# A minibinder against a 2'-5' RNA ligase

The starting design was a 64-residue minibinder, rich in acidic side chains, that laid its strands against a 2'-5' RNA ligase from Methylovirgula sp. 4M-Z18. All structures and binding effects described here were inferred by computation, and none was observed experimentally.

Target, possibly one domain of the enzyme: MFSICSILQVLGNRTMQVAAQQSFDFGETFSERPKNAERLFFAILLDAVTAHQVNRAGHRFVTAKGLAGRLHEPERLHISLHHVADLPRLRSKPIYAAGLAAAAVSQRPFEVTLNVIKSFGGIPRRGLRRLQYPLILPAESASLASFQARLGTAMVGTGLRASGHVVPHITLLYGDAPVAAEAIEPISFTVRDFVLVHSLRGLSRYELIGRWPLRA

Starting binder: DDELYVNFAGEIHVFELYPDDEIYKEENYLVLVSGDDEYIFDISEGESFFVYDSEDDEYVEIER

A model of the two together, with the target as the first chain:
């Protein structure tokens, strides 16, 4: 087994590629993804107005604190609900089961309020790698927790496994230091639908598989 | 590859871990950071968590 990891080792050949938006994606060495790199998960996407409000609040906080890291573009902001599967390639059976679970959930639209910003500190399990500190807006609410639990139950009913008590939040960036929790000016929005996302892990790419409206 | 197992309500859910993935704990939270994605678990909710270490072929429970 060998590793090719330097752009400077191979210039102008089949492996040389400089991509400003994917600084670690240098051709075939890091194109070899882990065994089960096709991820499916349920999420709530932000509408454009809310996404820009969140992005502006993130910029203000980063500037005020002098934080390192690159803020996610508004279009990438989301709240993860459930991990569904990691697969070696997409397969119709888990996607179909997820679609049946999503269709079975009855939930009217509900409000979410974002009023805290924080990251996590801690010691990595192995202690061998540079720790990334997700800067987040917690999104917990009674309605969201109830919806999340019902979706998890529906997933089990179709043969999927529920992913546990995942804490709903919006990630703004991955920083290099922990940030203590602070209040922010509240941002409120209505959740009106949710999606099944295909994450192409290692390629920094999301694709939407399906979308389900919340119905009153 | 290494894996994170989440034992919840008598069922086991599996996350495939990248070599560069990070798992760490702070207070009542377990954080999995996986490139462009992360999951935060509230471990006070009764789940148990295991990491499969593929190099040692061992399952290691994450203590609360």
């Amino acid at each position: 087994m060998f590793s090719i990891c330097s752009i400077l080792q191979v210039l102008g050949n089949r492996t040389m590629q400089v991509a400003a938006q994917q600084s670690f994606d240098f051709g075939e060495t890091f194109s070899e993804r882990p065994k089960n790199a096709e991820r499916l998960f349920f999420a709530i996407l932000l509408d454009a107005v809310t996404a820009h409000q969140v992005n502006r609040a993130g910029h203000r906080f980063v500037t005020a604190k002098g934080l390192a890291g690159r803020l996610h573009e508004p279009e990438r902001l989301h709240i993860s609900l459930h991990h569904v599967a990691d697969l070696p390639r997409l397969r119709s059976k888990p996607i179909y089961a997820a679609g049946l679970a999503a269709a079975a959930v009855s939930q009217r639209p509900f409000e979410v309020t974002l009023n805290v910003i924080k990251s996590f500190g801690g010691i990595p399990r192995r202690g061998l790698r540079r720790l990334q500190y997700p800067l987040i807006l917690p999104a917990e609410s009674a309605s969201l927790a109830s919806f999340q639990a019902r979706l998890g139950t529906a997933m089990v009913g179709t043969g999927l496994r529920a992913s546990g008590h995942v804490v709903p939040h919006i990630t703004l960036l991955y920083g290099d230091a922990p940030v203590a929790a602070e209040a922010i000016e509240p941002i409120s929005f209505t959740v009106r639908d949710f999606v099944l996302v295909h994450s192409l892990r290692g390629l920094s790419r999301y694709e939407l598989i399906g979308r389900w409206p919340l119905r009153a | 590859d290494d894996e994170l197992y989440v034992n919840f309500a008598g069922e086991i859910h599996v996350f495939e871990l990248y070599p560069d993935d990070e798992i760490y704990k702070e207070e009542n939270y377990l954080v999995l950071v996986s490139g462009d994605d992360e999951y935060i678990f509230d471990i006070s909710e009764g789940e148990s968590f295991f990491v499969y270490d593929s190099e040692d072929d061992e399952y290691v429970e994450i203590e609360r």

The binder's strand 2 lay against the target's His83 and Arg161. Strands 3 and 4 covered the target's Phe120, and strand 5 paired with the backbone of its His165 and Val167. Each step mutated the working design, the best binder found up to that point.

## The charged rim

In step 1, the binder was changed by Asp1→Glu and Leu17→Lys. The predicted result was severely impaired binding. Asp1 had hydrogen-bonded to the backbone of the target's Lys35, while Leu17 had no stable partner. The variant could not be placed reliably, though nearby target arginines may have repelled the lysine.

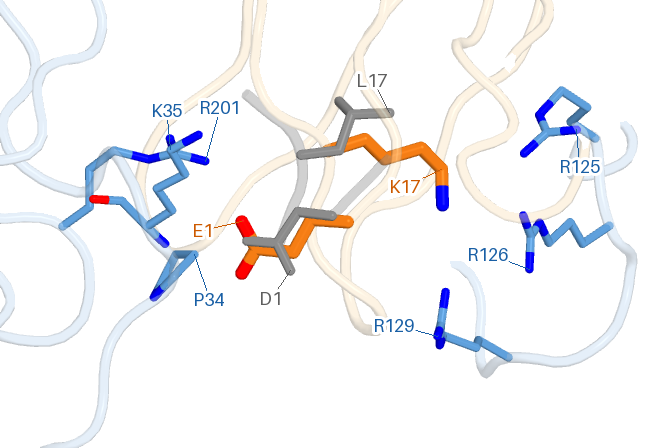
Asp1→Glu and Leu17→Lys, overlaid on the earlier pose near target Lys35 and Arg126, with old side chains gray, new ones orange and target residues blue. Dashes in these pictures mark polar contacts in a single prediction; the discussion ignores those that don't recur across predictions.

In step 2, Tyr18→Glu and Ile23→Val produced much looser predicted binding than the working design. Glu18 formed a salt bridge with the target's Arg201 but gave up the tyrosine's packing and hydrogen bonds there. Val23 kept its backbone pairing. The binder shifted and lost backbone bonds elsewhere, which the new charge pair apparently could not offset.

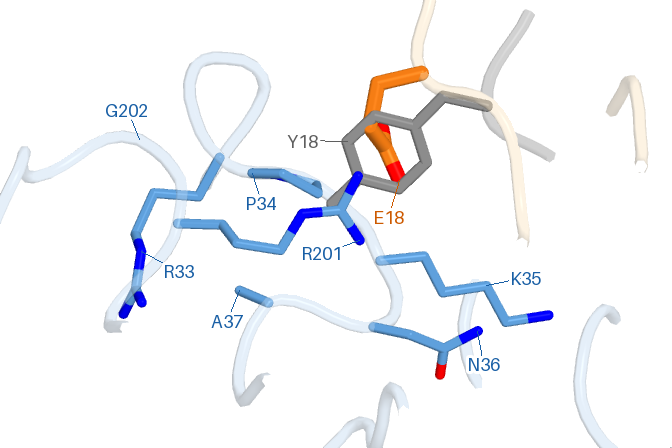
Tyr18→Glu beside target Pro34, Arg201 and Gly202.

Once step 3 introduced Glu11→Tyr and Asp21→Gln, expected affinity was far lower. The original acids had paired with the target's Arg161 and Arg201, respectively. Neutral side chains cannot form salt bridges, which may explain why no dependable binding geometry emerged.

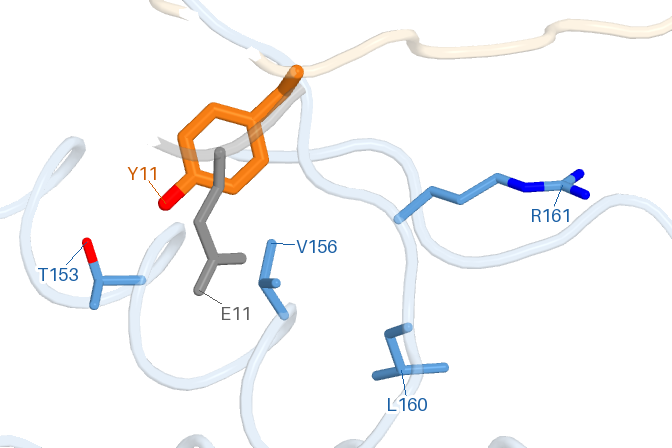
Glu11→Tyr near target Leu160 and Arg161.

## The strand faces and adjoining loops

Step 4, Val33→Glu with Glu45→Lys, was predicted to be roughly neutral, and the working design stood. Glu33 traded packing on the target's Gln132 and Tyr174 for a salt bridge to its Arg130. Lys45 rested on the target's His165, as the glutamate had. Gains and losses seemed to balance.

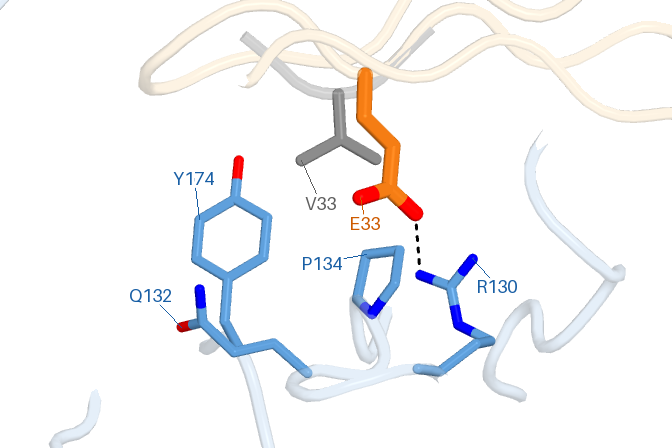
Val33→Glu among target Arg130, Gln132, Pro134 and Tyr174.

Step 5 examined His13→Thr with Tyr18→Asp and found a large loss in modelled binding. His13 had nestled among the target's His83, Val84 and Arg161–Ser163, making hydrogen bonds as well. The smaller threonine only grazed this site. Asp18 paired with the target's Arg201, but an acid replacing that ring again accompanied a decline.

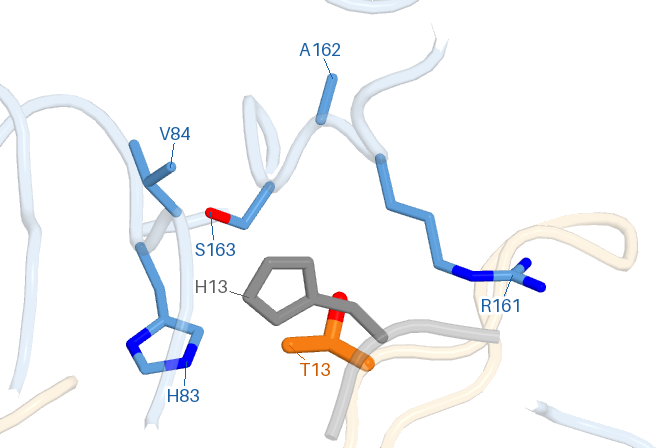
His13→Thr beside target His83, Val84 and Arg161–Ser163.

Step 6 brought Asp21→Trp and Asp36→Gln, and predicted binding suffered badly. The binder adopted a different pose. Trp21 lay on the target's Arg39 and His83 with no bridge to its Arg201, and Gln36 left the target's Ser204 for Tyr174. The two aspartates may have helped fix the original orientation.

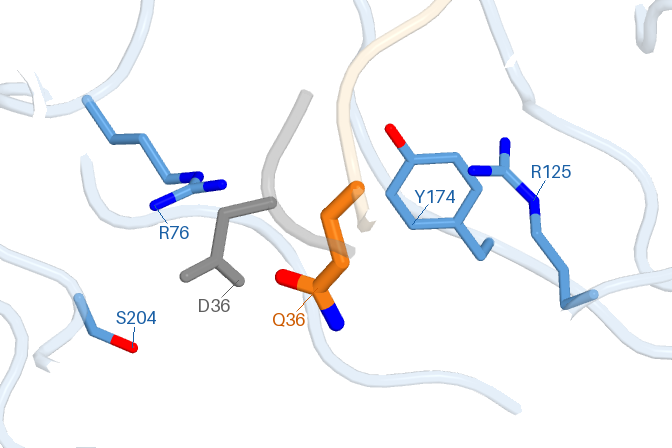
Asp36→Gln with target Tyr174 and Ser204.

## Strand 5 and its surroundings

In step 7, Glu22→Met and Ile40→Arg gave far weaker predicted binding. Glu22 had touched the target's Leu131 and Gln132, and Ile40 had packed against its Phe120, Val167 and His169. No reliable complex formed in the model, plausibly because a long, charged side chain fitted that largely nonpolar patch poorly.

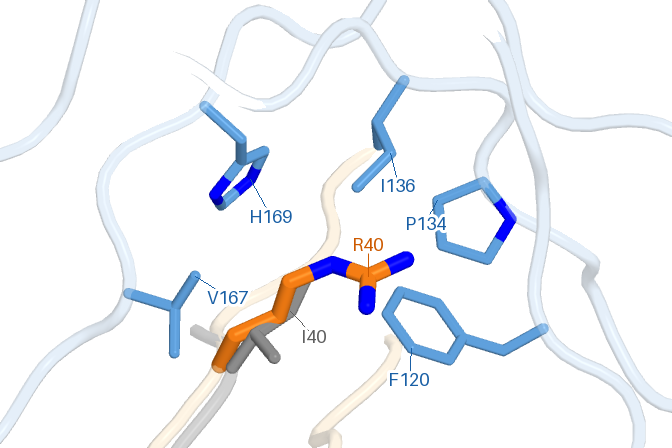
Ile40→Arg, overlaid on the earlier pose near target Phe120, Val167 and His169.

With Glu16→Met and Glu38→Leu in step 8, expected affinity was lower. Glu38 had hydrogen-bonded to the target's His169, Thr171 and Tyr174. Leucine could pack there, but its side chain cannot accept hydrogen bonds. Met16 lost hold of the target's Asn36, Asp86 and Arg201, and the binder shifted. Either loss could have been responsible.

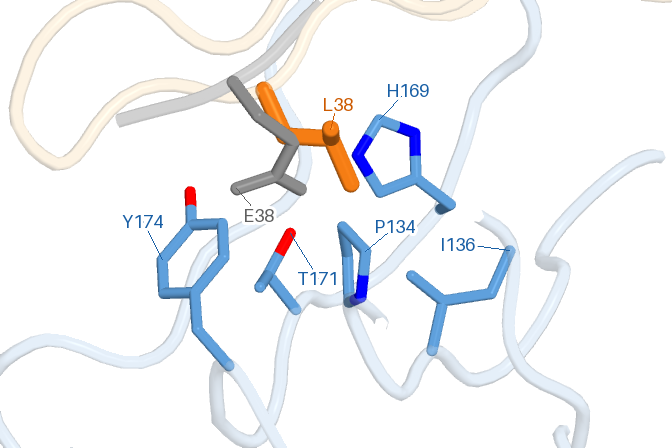
Glu38→Leu beside target His169, Thr171 and Tyr174.

Step 9, Ile40→Met with Phe41→Leu, was computed to be much worse. Ile40 had paired its backbone with the target's Val167, and the binder's Phe41 had covered the target's Val166. Both replacements were hydrophobic, yet the variant found no trustworthy pose, suggesting that shape mattered along this strand.

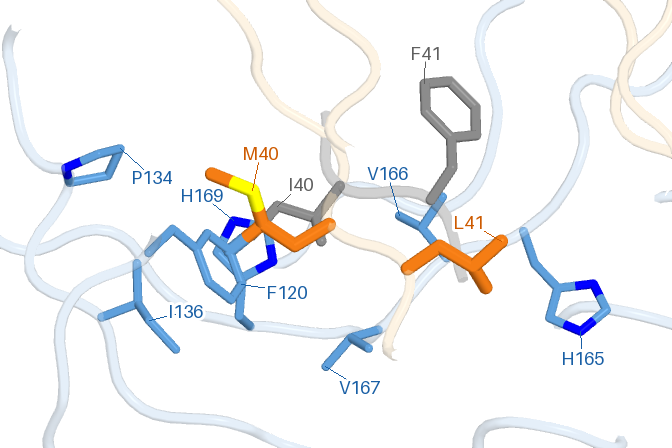
Ile40→Met and Phe41→Leu near target Phe120, Val166 and Val167.

Step 10 tested Asp21→Ser with Tyr24→Val, and modelled binding fell far below that of the working design. Tyr24 had spread over the target's Phe120, Gly121 and Leu131 and hydrogen-bonded to the backbone of its Gln132. Valine lacks that reach and hydroxyl, and serine removed the charge facing the target's Arg201. The variant's placement remained uncertain.

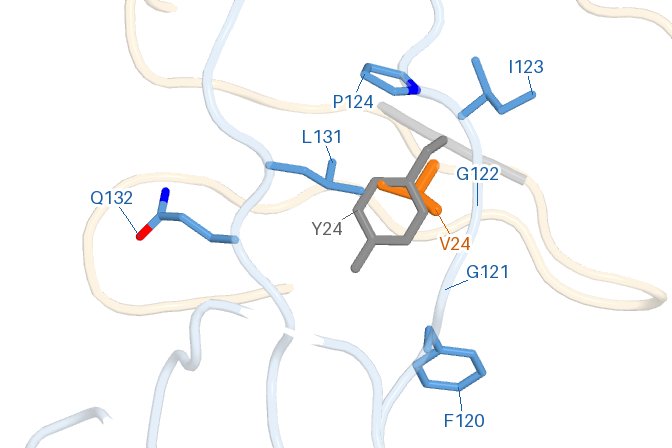
Tyr24→Val, overlaid on the earlier pose near target Phe120, Gly121 and Gln132.

In step 11, the binder received Glu11→Asp and Tyr39→Leu. A major impairment was predicted. Asp11 kept the salt bridge to the target's Arg161, but Leu39 lost the tyrosine's contact with target His83 and scarcely reached Val166. As the binder shifted, its His13 also left target His83, so the tyrosine may have braced this region.

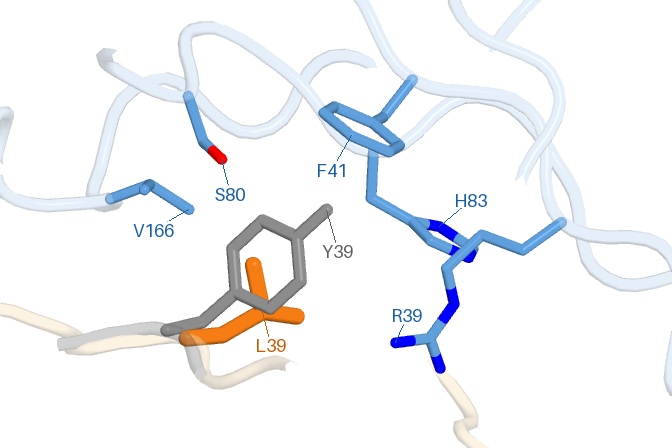
Tyr39→Leu near target His83 and Val166.

## Strand 2 and the flanking contacts

In step 12, Ile12→Tyr and Glu16→Thr produced tighter predicted binding, and this variant became the working design. Tyr12 kept the backbone bond to the target's Arg161. Thr16, unlike the earlier methionine, preserved the contacts with target Asn36, Asp86 and Arg201, while the binder's Asp37 gained a hydrogen bond to target Tyr206. Removing a negative charge beside Asp86 while staying polar may have helped, though the contacts alone did not explain the gain.

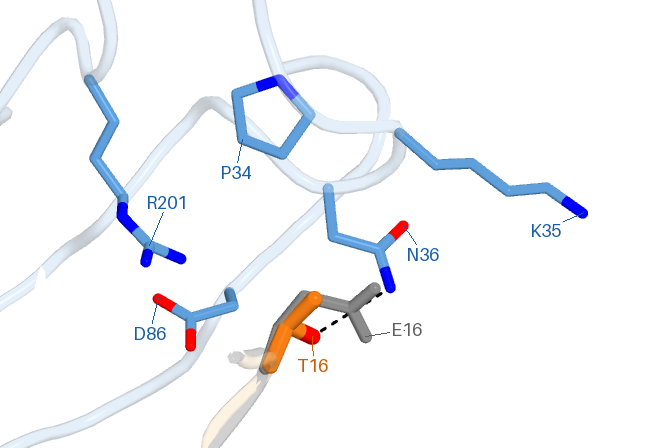
Glu16→Thr beside target Asn36, Asp86 and Arg201.

Once step 13 added Tyr12→Arg and Glu38→Lys, expected affinity was far lower. No credible pose was found. Lysine, like leucine, could not accept the hydrogen bonds Glu38 had made with the target's His169, Thr171 and Tyr174. Arg12 also brought positive charge near the target's Arg161.

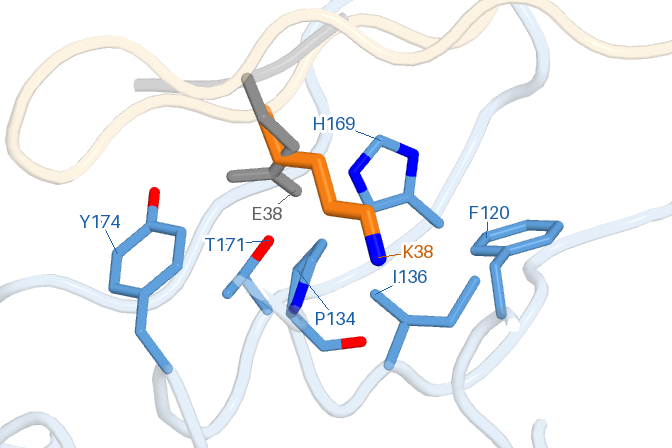
Glu38→Lys, overlaid on the earlier pose near target His169, Thr171 and Tyr174.

Step 14, Glu45→Ser with Val51→Ala, was predicted to be far worse. Ser45 only brushed the target's His165, where the longer glutamate had packed. Position 51 left the target's Arg125 for its Ile4 as the binder shifted. Shortening both side chains may have removed support at the edges.

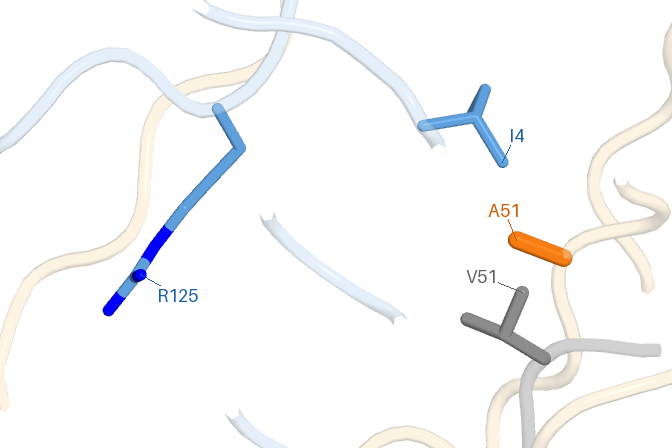
Val51→Ala with target Ile4 and Arg125.

## The arginines and the His165 loop

Step 15 examined Glu22→Ala with Leu32→Tyr and found a gain in modelled binding, so both were carried forward. Leu32 had made no lasting contact, whereas the tyrosine hydrogen-bonded to the target's Arg39 and Arg201. Ala22 gave up the glutamate's contacts with target Pro124 and Arg125 and sat lightly against the same loop. The new hydrogen bonds were a plausible cause, although neither mutation was tested alone.

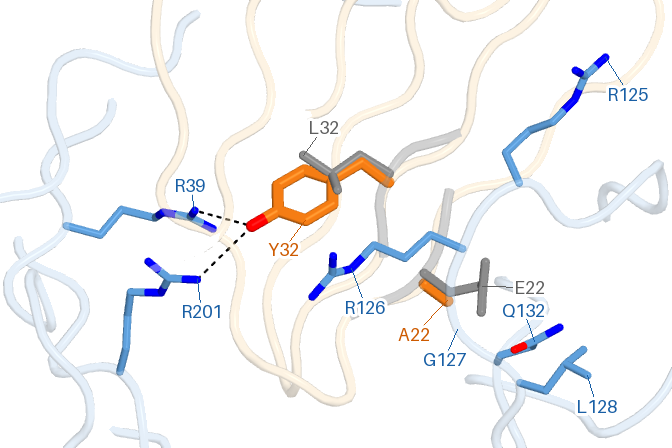
Glu22→Ala and Leu32→Tyr with target Arg39, Arg126, Gln132 and Arg201.

In step 16, the binder was changed by Phe8→Val and Ser44→Lys. Predicted binding improved, and the working design took on both. Val8 kept contact with the target's Ala162 but withdrew from its Gly164 and His165. Lys44 packed on that histidine, which the serine had not engaged, while the binder's Glu45 moved off it. The smaller valine may have allowed this rearrangement.

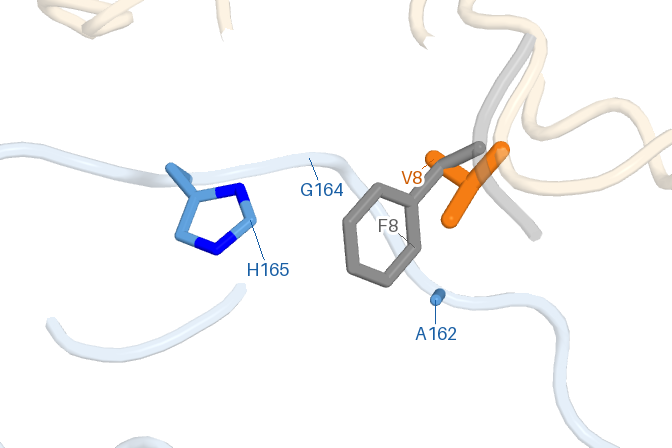
Phe8→Val near target Ala162, Gly164 and His165.

In step 17, Glu26→Asn and Asp37→Asn gave looser predicted binding than the working design. The shorter Asn26 lost the glutamate's contacts with the target's Phe120 and Gly121. Asn37 reduced a salt bridge with target Arg39 to a hydrogen bond and no longer bonded to target Ser199 or Tyr206. Both reach and charge may have counted.

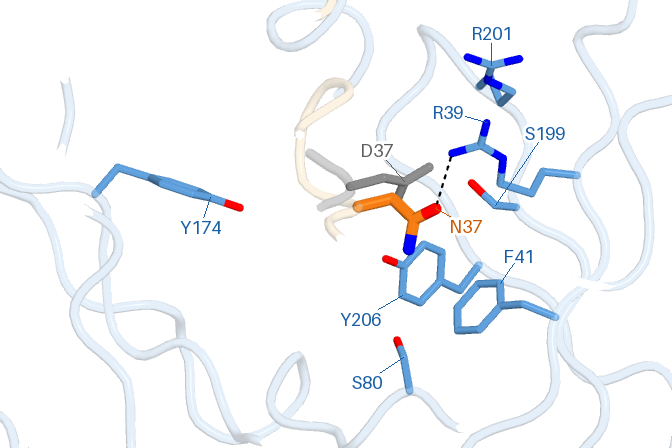
Asp37→Asn beside target Arg39, Ser199 and Tyr206.

## What this target asks of a binder

The best design came from step 16 and carried Phe8→Val, Ile12→Tyr, Glu16→Thr, Glu22→Ala, Leu32→Tyr and Ser44→Lys. Its interface was modelled with confidence, and its predicted binding far exceeded that of the starting design.

Final binder: DDELYVNVAGEYHVFTLYPDDAIYKEENYLVYVSGDDEYIFDIKEGESFFVYDSEDDEYVEIER

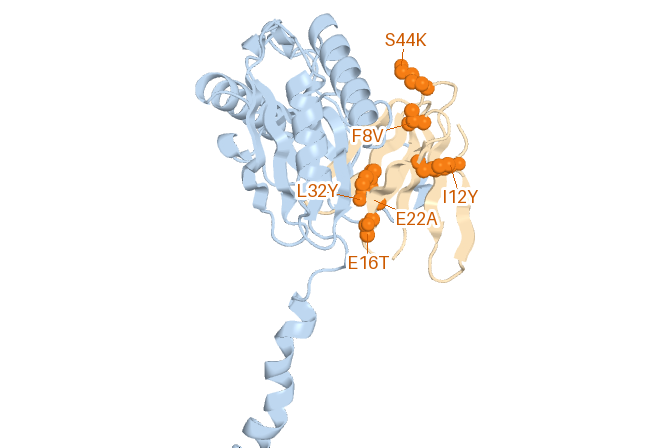
The final complex, with the target pale blue, the binder pale orange and the mutated side chains as orange spheres.

Because mutations came in pairs, preferences at single positions remained inferences. The predictions favored a strand paired with the target's His165–Val167 backbone, with the binder's Ile40 on the nonpolar patch and Glu38 accepting hydrogen bonds from target His169, Thr171 and Tyr174. They favored rings at binder positions 13 and 39 against target His83, at 18 against Arg201, at 24 against Phe120 and at 41 against Val166.

Acids at binder positions 11, 21 and 37 suited the target's Arg161, Arg201 and Arg39, and a tyrosine at 32 linked the latter two. The best model also had a small polar residue at 16, small side chains at 8 and 22, and a long one at 44 reaching target His165. The predictions argued against neutralizing those acids, placing positive charge at 38 or 40, and trading a well-packed ring for a smaller side chain, even one offering a salt bridge.